Interviewer: How does a nanobody grip a surface where small nonpolar side chains sit among charged and polar groups? Our target is a DUF5659 domain-containing protein from a Pseudomonadota bacterium.

The target sequence: MPPQGKITTTDIFKGAYFLCCGCDLDSIAFNRTVRNVQIAEFWIKGADIEVLDRDYRSGKARINPLQFREALNHLRDLLFKAKDERKRRESE

The starting nanobody: QVQLVESGGGSVQAGGSLRLSCAASGTTDSLYMMGWFRQAPGKEREGVAALLPGSDRTYYADSVKGRFTVSLDNAKNTVYLQMNSLKPEDTALYYCAARRPFNSQWDKPEKFSYWGQGTQVTVSA

This is the structural model for those sequences.
């Protein structure tokens, strides 16, 4: 088994790219920016994640566009569910 | 709706080669993972090799690394398993399988939704 790495990103498109490459979403965390705006952080785990990150940043990433769309929709659904769970916990 | 049809099985002497094909049809554009499993008589179905159609990531069981190669022809929606240096212990019914959910587990049969009928591979000593 290749070694697993971890990375966080607030870029949902980068998150979708990682899913297309065989990484898994570990969790979604909510944090505040310096301007006190709430943002979501996607915690991603997978093999070769540093190489994948470099390829994304350098414009060398290759993905199937339809699978990318599905991965993006998947993350949006999970983000929506995580926001609902957070609001429910805060209301209790 | 995804249909998977295997071909290319047969009998071969130890040391020989075979290439299995798995033609996929239907709503194949959103398949996340495609791969090969095998089941010998009296044994559990085991993962052999898999790939992600959306990337160049491949997976192999330790017992077949260096001998088997999984590949995809996107234009034909066909997954291949090239089996070289075959051994009698490779004798099994080989299944093509596919799935949609995003999960890295490649060798768990229960994670796969679509299955072919199987093609027999027999390797004589």
């Amino acid at each position: 088994m290749p070694p697993q790495g971890k990375i966080t990103t607030t870029d949902i498109f980068k998150g979708a790219y990682f899913l297309c490459c065989g990484c898994d979403l570990d969790s979604i965390a909510f944090n505040r920016t310096v301007r006190n705006v709430q943002i979501a952080e996607f915690w991603i785990k997978g093999a070769d994640i540093e190489v994948l990150d470099r390829d994304y940043r350098s414009g060398k990433a290759r993905i199937n566009p339809l699978q990318f769309r599905e991965a993006l929709n998947h993350l949006r659904d999970l983000l929506f569910k995580a926001k609902d769970e957070r609001k429910r916990r805060e209301s209790e | 709706q995804v249909q998977l049809v295997e071909s290319g099985g047969g009998s071969v002497q130890a040391g020989g080669s075979l290439r299995l094909s798995c033609a996929a049809s239907g709503t194949t554009d959103s398949l996340y993972m495609m791969g090969w499993f095998r089941q010998a008589p009296g044994k559990e179905r085991e993962g052999v090799a898999a790939l992600l159609p959306g990337s160049d990531r491949t997976y192999y069981a330790d017992s077949v690394k260096g001998r088997f190669t999984v590949s995809l022809d996107n234009a034909k929606n066909t997954v291949y398993l090239q089996m070289n240096s075959l051994k009698p212990e490779d004798t099994a019914l080989y299944y093509c399988a596919a799935r949609r959910p995003f999960n890295s587990q490649w060798d768990k049969p229960e994670k796969f939704s679509y299955w072919g009928q199987g093609t027999q591979v027999t390797v004589s000593a």

Designer: It has to cover the greasy parts while giving buried polar groups a partner. Every structure and outcome here is computed, and none is measured. Numbering runs sequentially along each chain, without an antibody scheme, and swaps are always in the binder.

Interviewer: What about leucine in place of Arg57, in CDR2?

Designer: The starting design has no reliable pose, so Arg57 has no known partner. The variant scores below the start and is also unplaced, leaving the reason open.

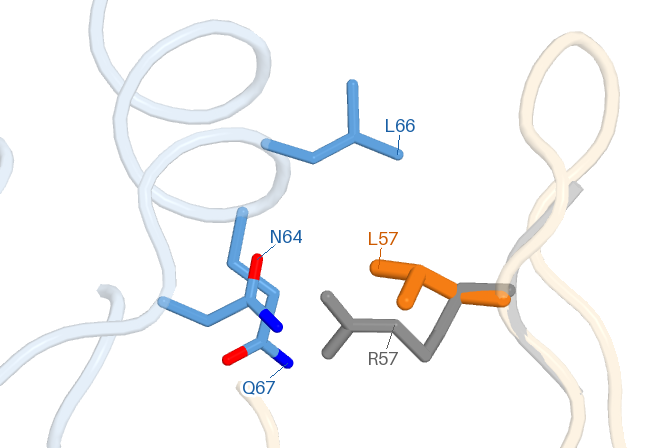
Leucine in place of Arg57 near target Asn64, Leu66 and Gln67, old binder overlaid on the new pose, with the old side chain gray, the new orange and the target blue. These views use one predicted model apiece and draw its polar contacts as dashes; the text goes by what most predictions agree on, which may be fewer bonds.

Interviewer: And valine in place of Pro53, with lysine in place of Tyr59?

Designer: Neither CDR2 residue has assignable contacts. The predicted effect is about neutral, and the pose stays uncertain.

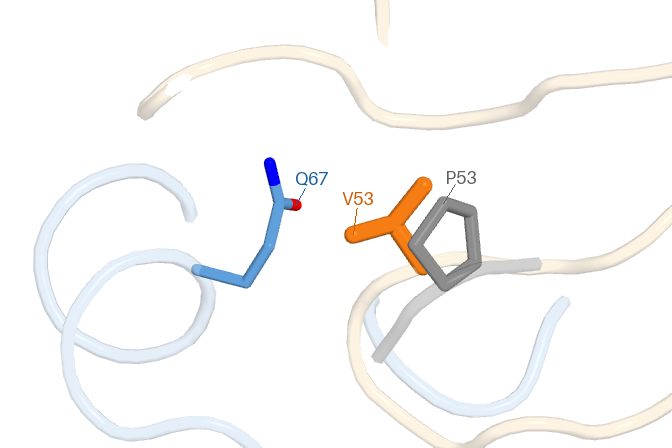
Valine in place of Pro53, beside target Gln67.

Interviewer: Take asparagine in place of Ser30, isoleucine in place of Leu31 and glutamine in place of Phe102.

Designer: These span CDR1 and CDR3, again without known partners. The variant is less likely to bind, by the model. Losing an aromatic ring might matter, but no pose supports that.

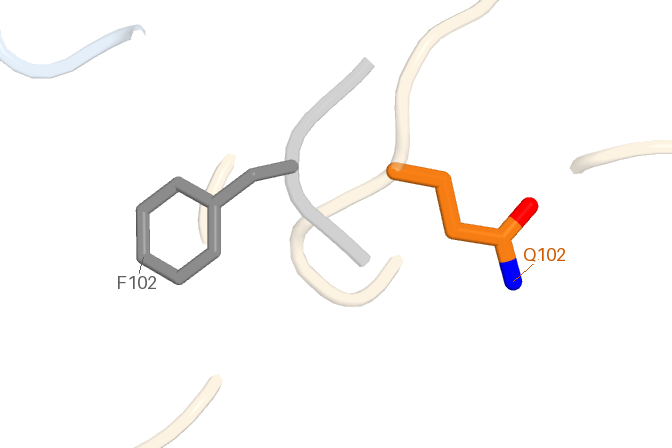
Glutamine in place of Phe102, old binder overlaid on the new pose, with no target residue close enough to draw.

Interviewer: What of valine in place of Pro53, serine in place of Asn103 and asparagine in place of Asp107?

Designer: The original contacts are unknown. This scores level with the start and settles no pose.

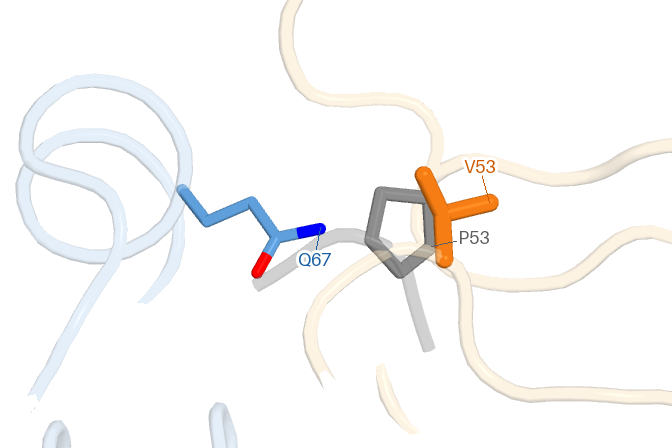
Valine in place of Pro53, with target Gln67.

Interviewer: Suppose glutamate in place of Ser30 and glycine in place of Tyr32?

Designer: Neither CDR1 residue can be placed on the target. The predicted effect is negative. With docking still unclear, I can't separate the added charge from the lost ring.

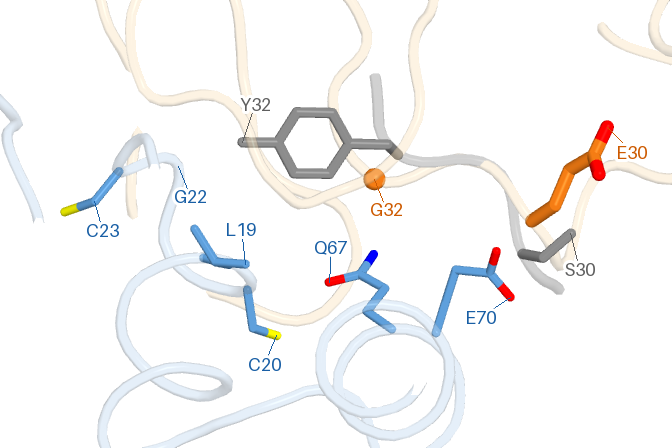
Glutamate in place of Ser30 and glycine in place of Tyr32, near target Leu19, Cys20, Gln67 and Glu70.

Interviewer: How about lysine in place of Tyr32 and glutamate in place of Phe102?

Designer: Two rings with unknown partners become charges. The variant scores below the start, still without a dependable pose. Perhaps nonpolar surface is needed here.

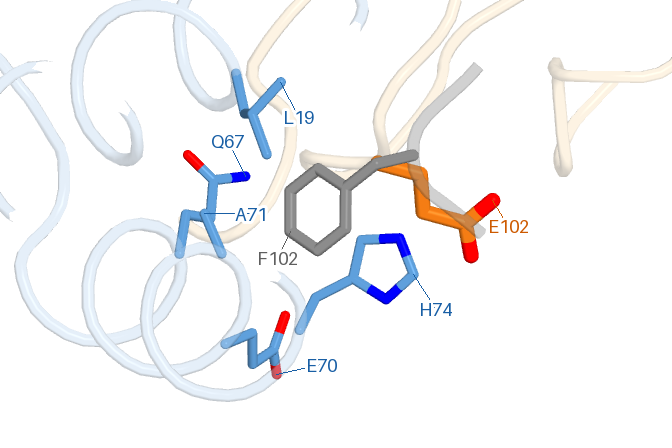
Glutamate in place of Phe102, near target Leu19, Glu70, Ala71 and His74.

Interviewer: And serine in place of Asn103 alone?

Designer: Asn103 has no established contact, and the predicted effect is negligible. No pose emerges, so the start remains the running best.

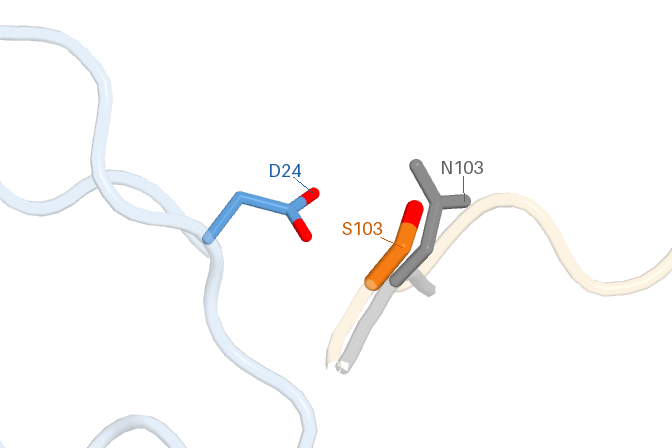
Serine in place of Asn103, beside target Asp24.

Interviewer: What does tryptophan in place of Gly54 do?

Designer: This CDR2 glycine has no side chain or known partner. The variant is more likely to bind, by the model, and becomes the running best. A pose now appears, with Trp54 lying against target Asn64. The added packing surface, or a less flexible backbone, may help seat the loop.

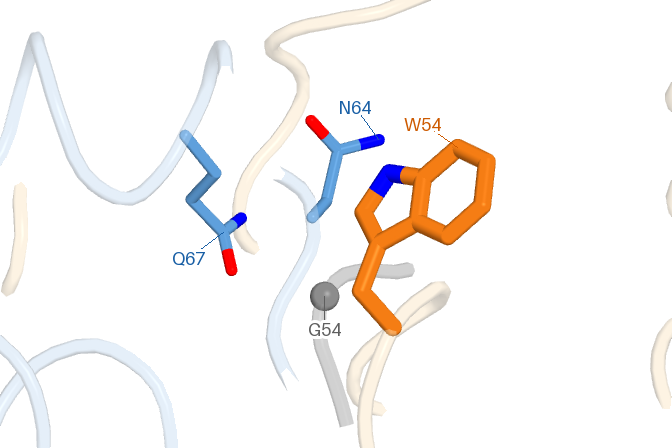
Tryptophan in place of Gly54, near target Asn64 and Gln67.

Interviewer: From there, leucine in place of Phe102 and histidine in place of Asn103?

Designer: Phe102 nestles among target Leu19, Gln67, Glu70, Ala71 and His74, while Asn103 grazes target Asp24. The variant scores far below the running best, and the pose becomes unreliable. Leucine may fill that helical patch less well than a flat ring, though histidine could share the blame.

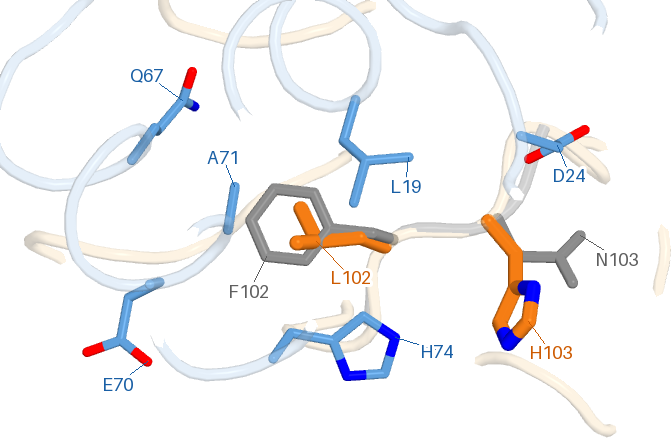
Leucine in place of Phe102 and histidine in place of Asn103, near target Leu19, Asp24, Ala71 and His74.

Interviewer: Consider arginine in place of Asp29 and threonine in place of Ser30.

Designer: In CDR1, Asp29 brushes target Asn64 and Leu66, and Ser30 hydrogen-bonds to target Glu70. The predicted effect is roughly nil, so neither is kept. Arg29 only skims Asn64, and Thr30 trades the hydrogen bond for packing on Glu70, apparently an even exchange.

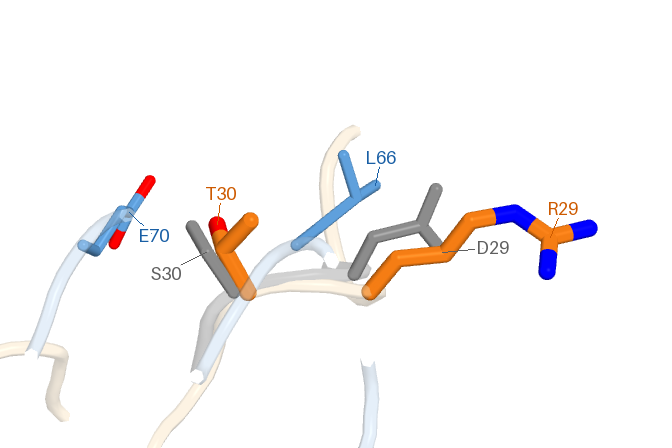
Arginine in place of Asp29 and threonine in place of Ser30, near target Leu66 and Glu70.

Interviewer: What about arginine in place of Asp29, tyrosine in place of Phe102 and threonine in place of Asn103?

Designer: Asp29 and Asn103 touch lightly, whereas Phe102 covers the helical patch. This variant is much less likely to bind, by the model, and has no trustworthy pose. Arginine was tolerated a moment ago, which casts suspicion on the CDR3 pair without singling out either.

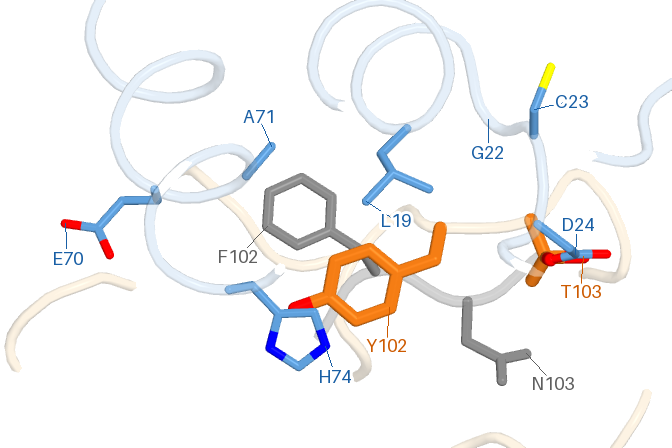
Tyrosine in place of Phe102 and threonine in place of Asn103, near target Leu19, Asp24, Ala71 and His74.

Interviewer: And serine in place of Leu52, glutamate in place of Asn103 and tyrosine in place of Ser104?

Designer: Binder Leu52 skims target Cys20, Cys21 and Gly22. Asn103 borders target Asp24, which Ser104 hydrogen-bonds through both backbone and side chain. The predicted effect is strongly negative, and the pose is lost. Plausibly glutamate repels Asp24 and tyrosine cannot reproduce serine's short-range bond, but the swaps aren't separated.

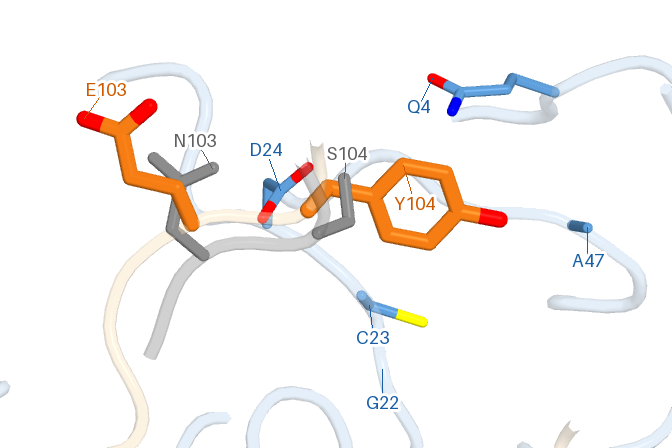
Glutamate in place of Asn103 and tyrosine in place of Ser104, overlaid on the earlier pose near target Gly22, Cys23 and Asp24.

Interviewer: Take arginine in place of Asp29, threonine in place of Ser30 and lysine in place of Arg99.

Designer: Asp29 brushes target Asn64 and Leu66, Ser30 bonds to target Glu70, and Arg99 in CDR3 has no lasting contact. The variant scores above the running best, so all three carry forward. Arg29 now rests on Leu66, and Thr30 just reaches Glu70. Since that pair alone was neutral, Lys99 seems to make the difference here. It holds no steady contact either, so the contacts don't explain why.

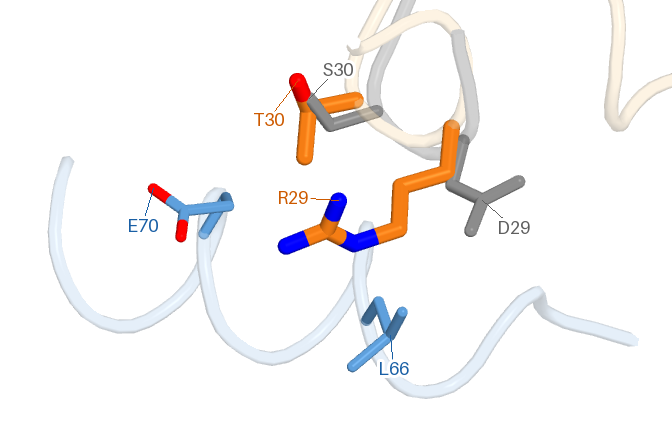
Arginine in place of Asp29 and threonine in place of Ser30, with target Leu66 and Glu70.

Interviewer: What about just threonine in place of Asn103?

Designer: Asn103 sits at the edge of target Asp24. The predicted effect is negative, although Thr103 touches Asp24 just as faintly. Serine was neutral in the starting design, so threonine's branching may suit the loop's shape poorly.

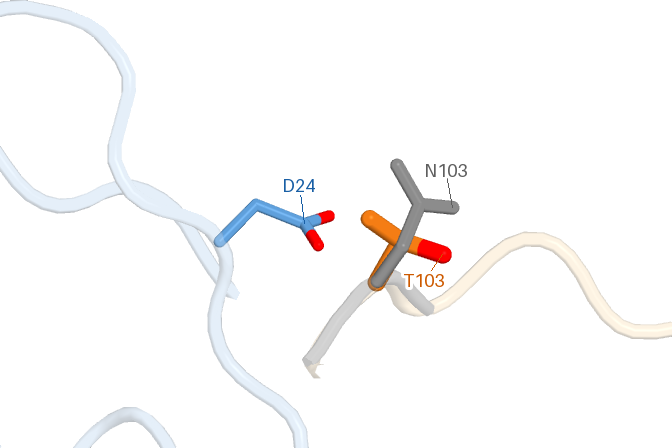
Threonine in place of Asn103, beside target Asp24.

Interviewer: Suppose phenylalanine in place of Arg29, alanine in place of Trp54 and glycine in place of Asp56?

Designer: Arg29 leans on target Leu66, Trp54 on target Asn64 and Gln67, and Asp56 on nothing consistently. The variant scores far below the running best and cannot be placed reliably. Two contacting residues change while glycine may loosen CDR2, so no single cause stands out.

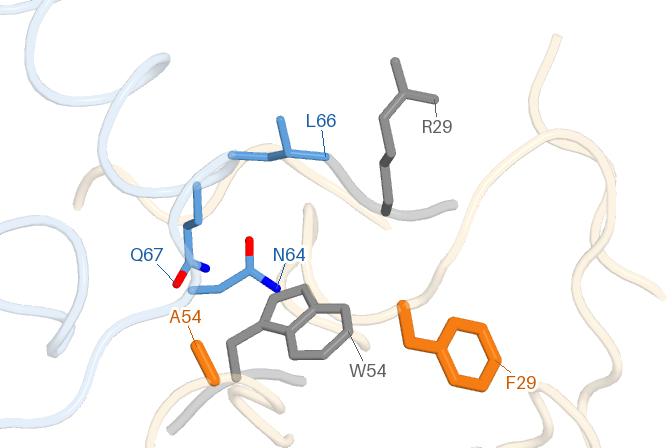
Phenylalanine in place of Arg29 and alanine in place of Trp54, near target Asn64, Leu66 and Gln67.

Interviewer: And alanine in place of Trp54, with tyrosine in place of Phe102?

Designer: Trp54 covers target Asn64 and Gln67, and Phe102 occupies the patch around target Leu19, Ala71 and His74. This pair is more likely to bind, by the model, and becomes the running best. Ala54 packs against target Cys20 and Gln67 and makes a backbone-to-backbone hydrogen bond with Asn64. Tyr102 keeps Leu19, Ala71 and His74, and adds a hydrogen bond to the Ala71 backbone.

Elsewhere, binder Arg29 gains a salt bridge to target Glu70, and binder Ser55 bonds to the Cys20 backbone and packs on target Cys21. Binder Arg57 loses its bond to the target's Ala47 backbone. The smaller alanine may let CDR2 settle closer, but the credit belongs to the pair. Each swap also appeared in a poorly scoring variant, so context evidently matters.

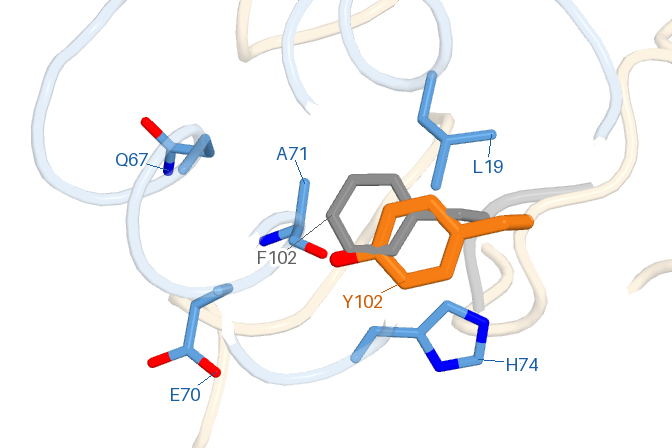
Tyrosine in place of Phe102, among target Leu19, Gln67, Glu70, Ala71 and His74.

Interviewer: What of aspartate in place of Arg29, glycine in place of Lys99 and lysine in place of Gln105?

Designer: Arg29 pairs with target Glu70, despite the like charge of target Arg69 nearby. The other two have no persistent contacts. The predicted effect is sharply negative, with no credible pose. Aspartate would break the salt bridge and could repel Glu70, while glycine may unsettle CDR3.

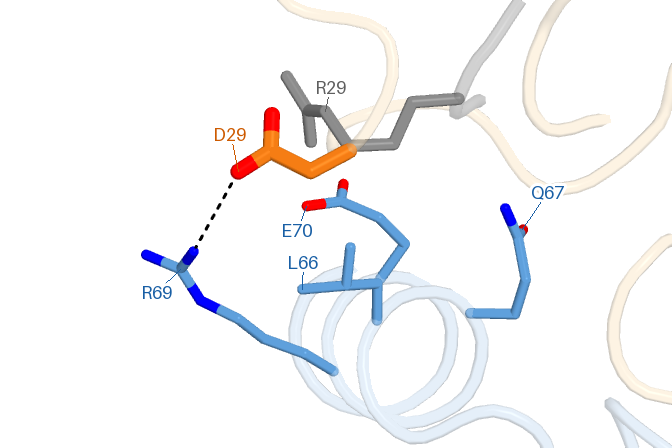
Aspartate in place of Arg29, near target Leu66, Gln67, Arg69 and Glu70.

Interviewer: Which design comes out best overall?

Designer: The one carrying Arg29, Thr30, Ala54, Lys99 and Tyr102. It scores far above the start, and its interface is confidently predicted.

Its sequence: QVQLVESGGGSVQAGGSLRLSCAASGTTRTLYMMGWFRQAPGKEREGVAALLPASDRTYYADSVKGRFTVSLDNAKNTVYLQMNSLKPEDTALYYCAAKRPYNSQWDKPEKFSYWGQGTQVTVSA

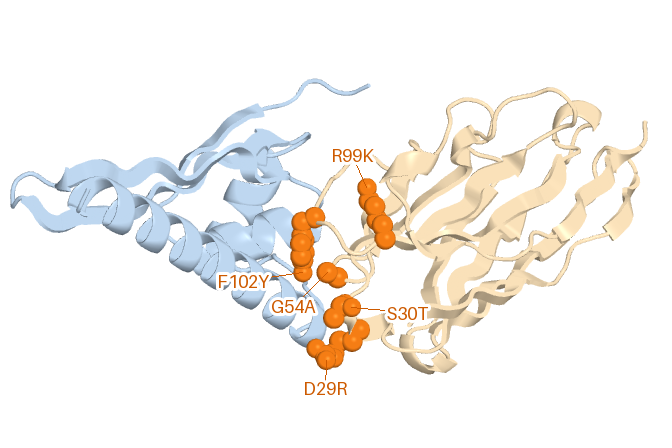
The whole final complex, target pale blue and binder pale orange, with side chains that differ from the start as orange spheres.

Interviewer: So what does this target want from a binder?

Designer: The predictions favor an aromatic ring at binder position 102, against target Leu19, Ala71 and His74, and a small hydrogen-bonding serine at 104 for target Asp24. In CDR1, Arg29 and Thr30 meet target Glu70, while Tyr32 bonds to the Leu19 backbone.

CDR2 lies along target Cys20, Cys21, Asn64 and Gln67, with binder Leu52 and Pro53 packing and Ser55 and Arg57 bonding to backbone. Arg57 also pairs with target Asp48. At 54, tryptophan improves on glycine, but alanine does better when accompanied by Tyr102. Lysine is favored at 99 for reasons that remain unclear.

The predictions disfavor leucine at 57 and threonine at 103. With less certainty, because those swaps came in groups, they argue against removing the rings at 32 or 102, adding bulk at 104, and placing acidic side chains next to target Asp24 or Glu70.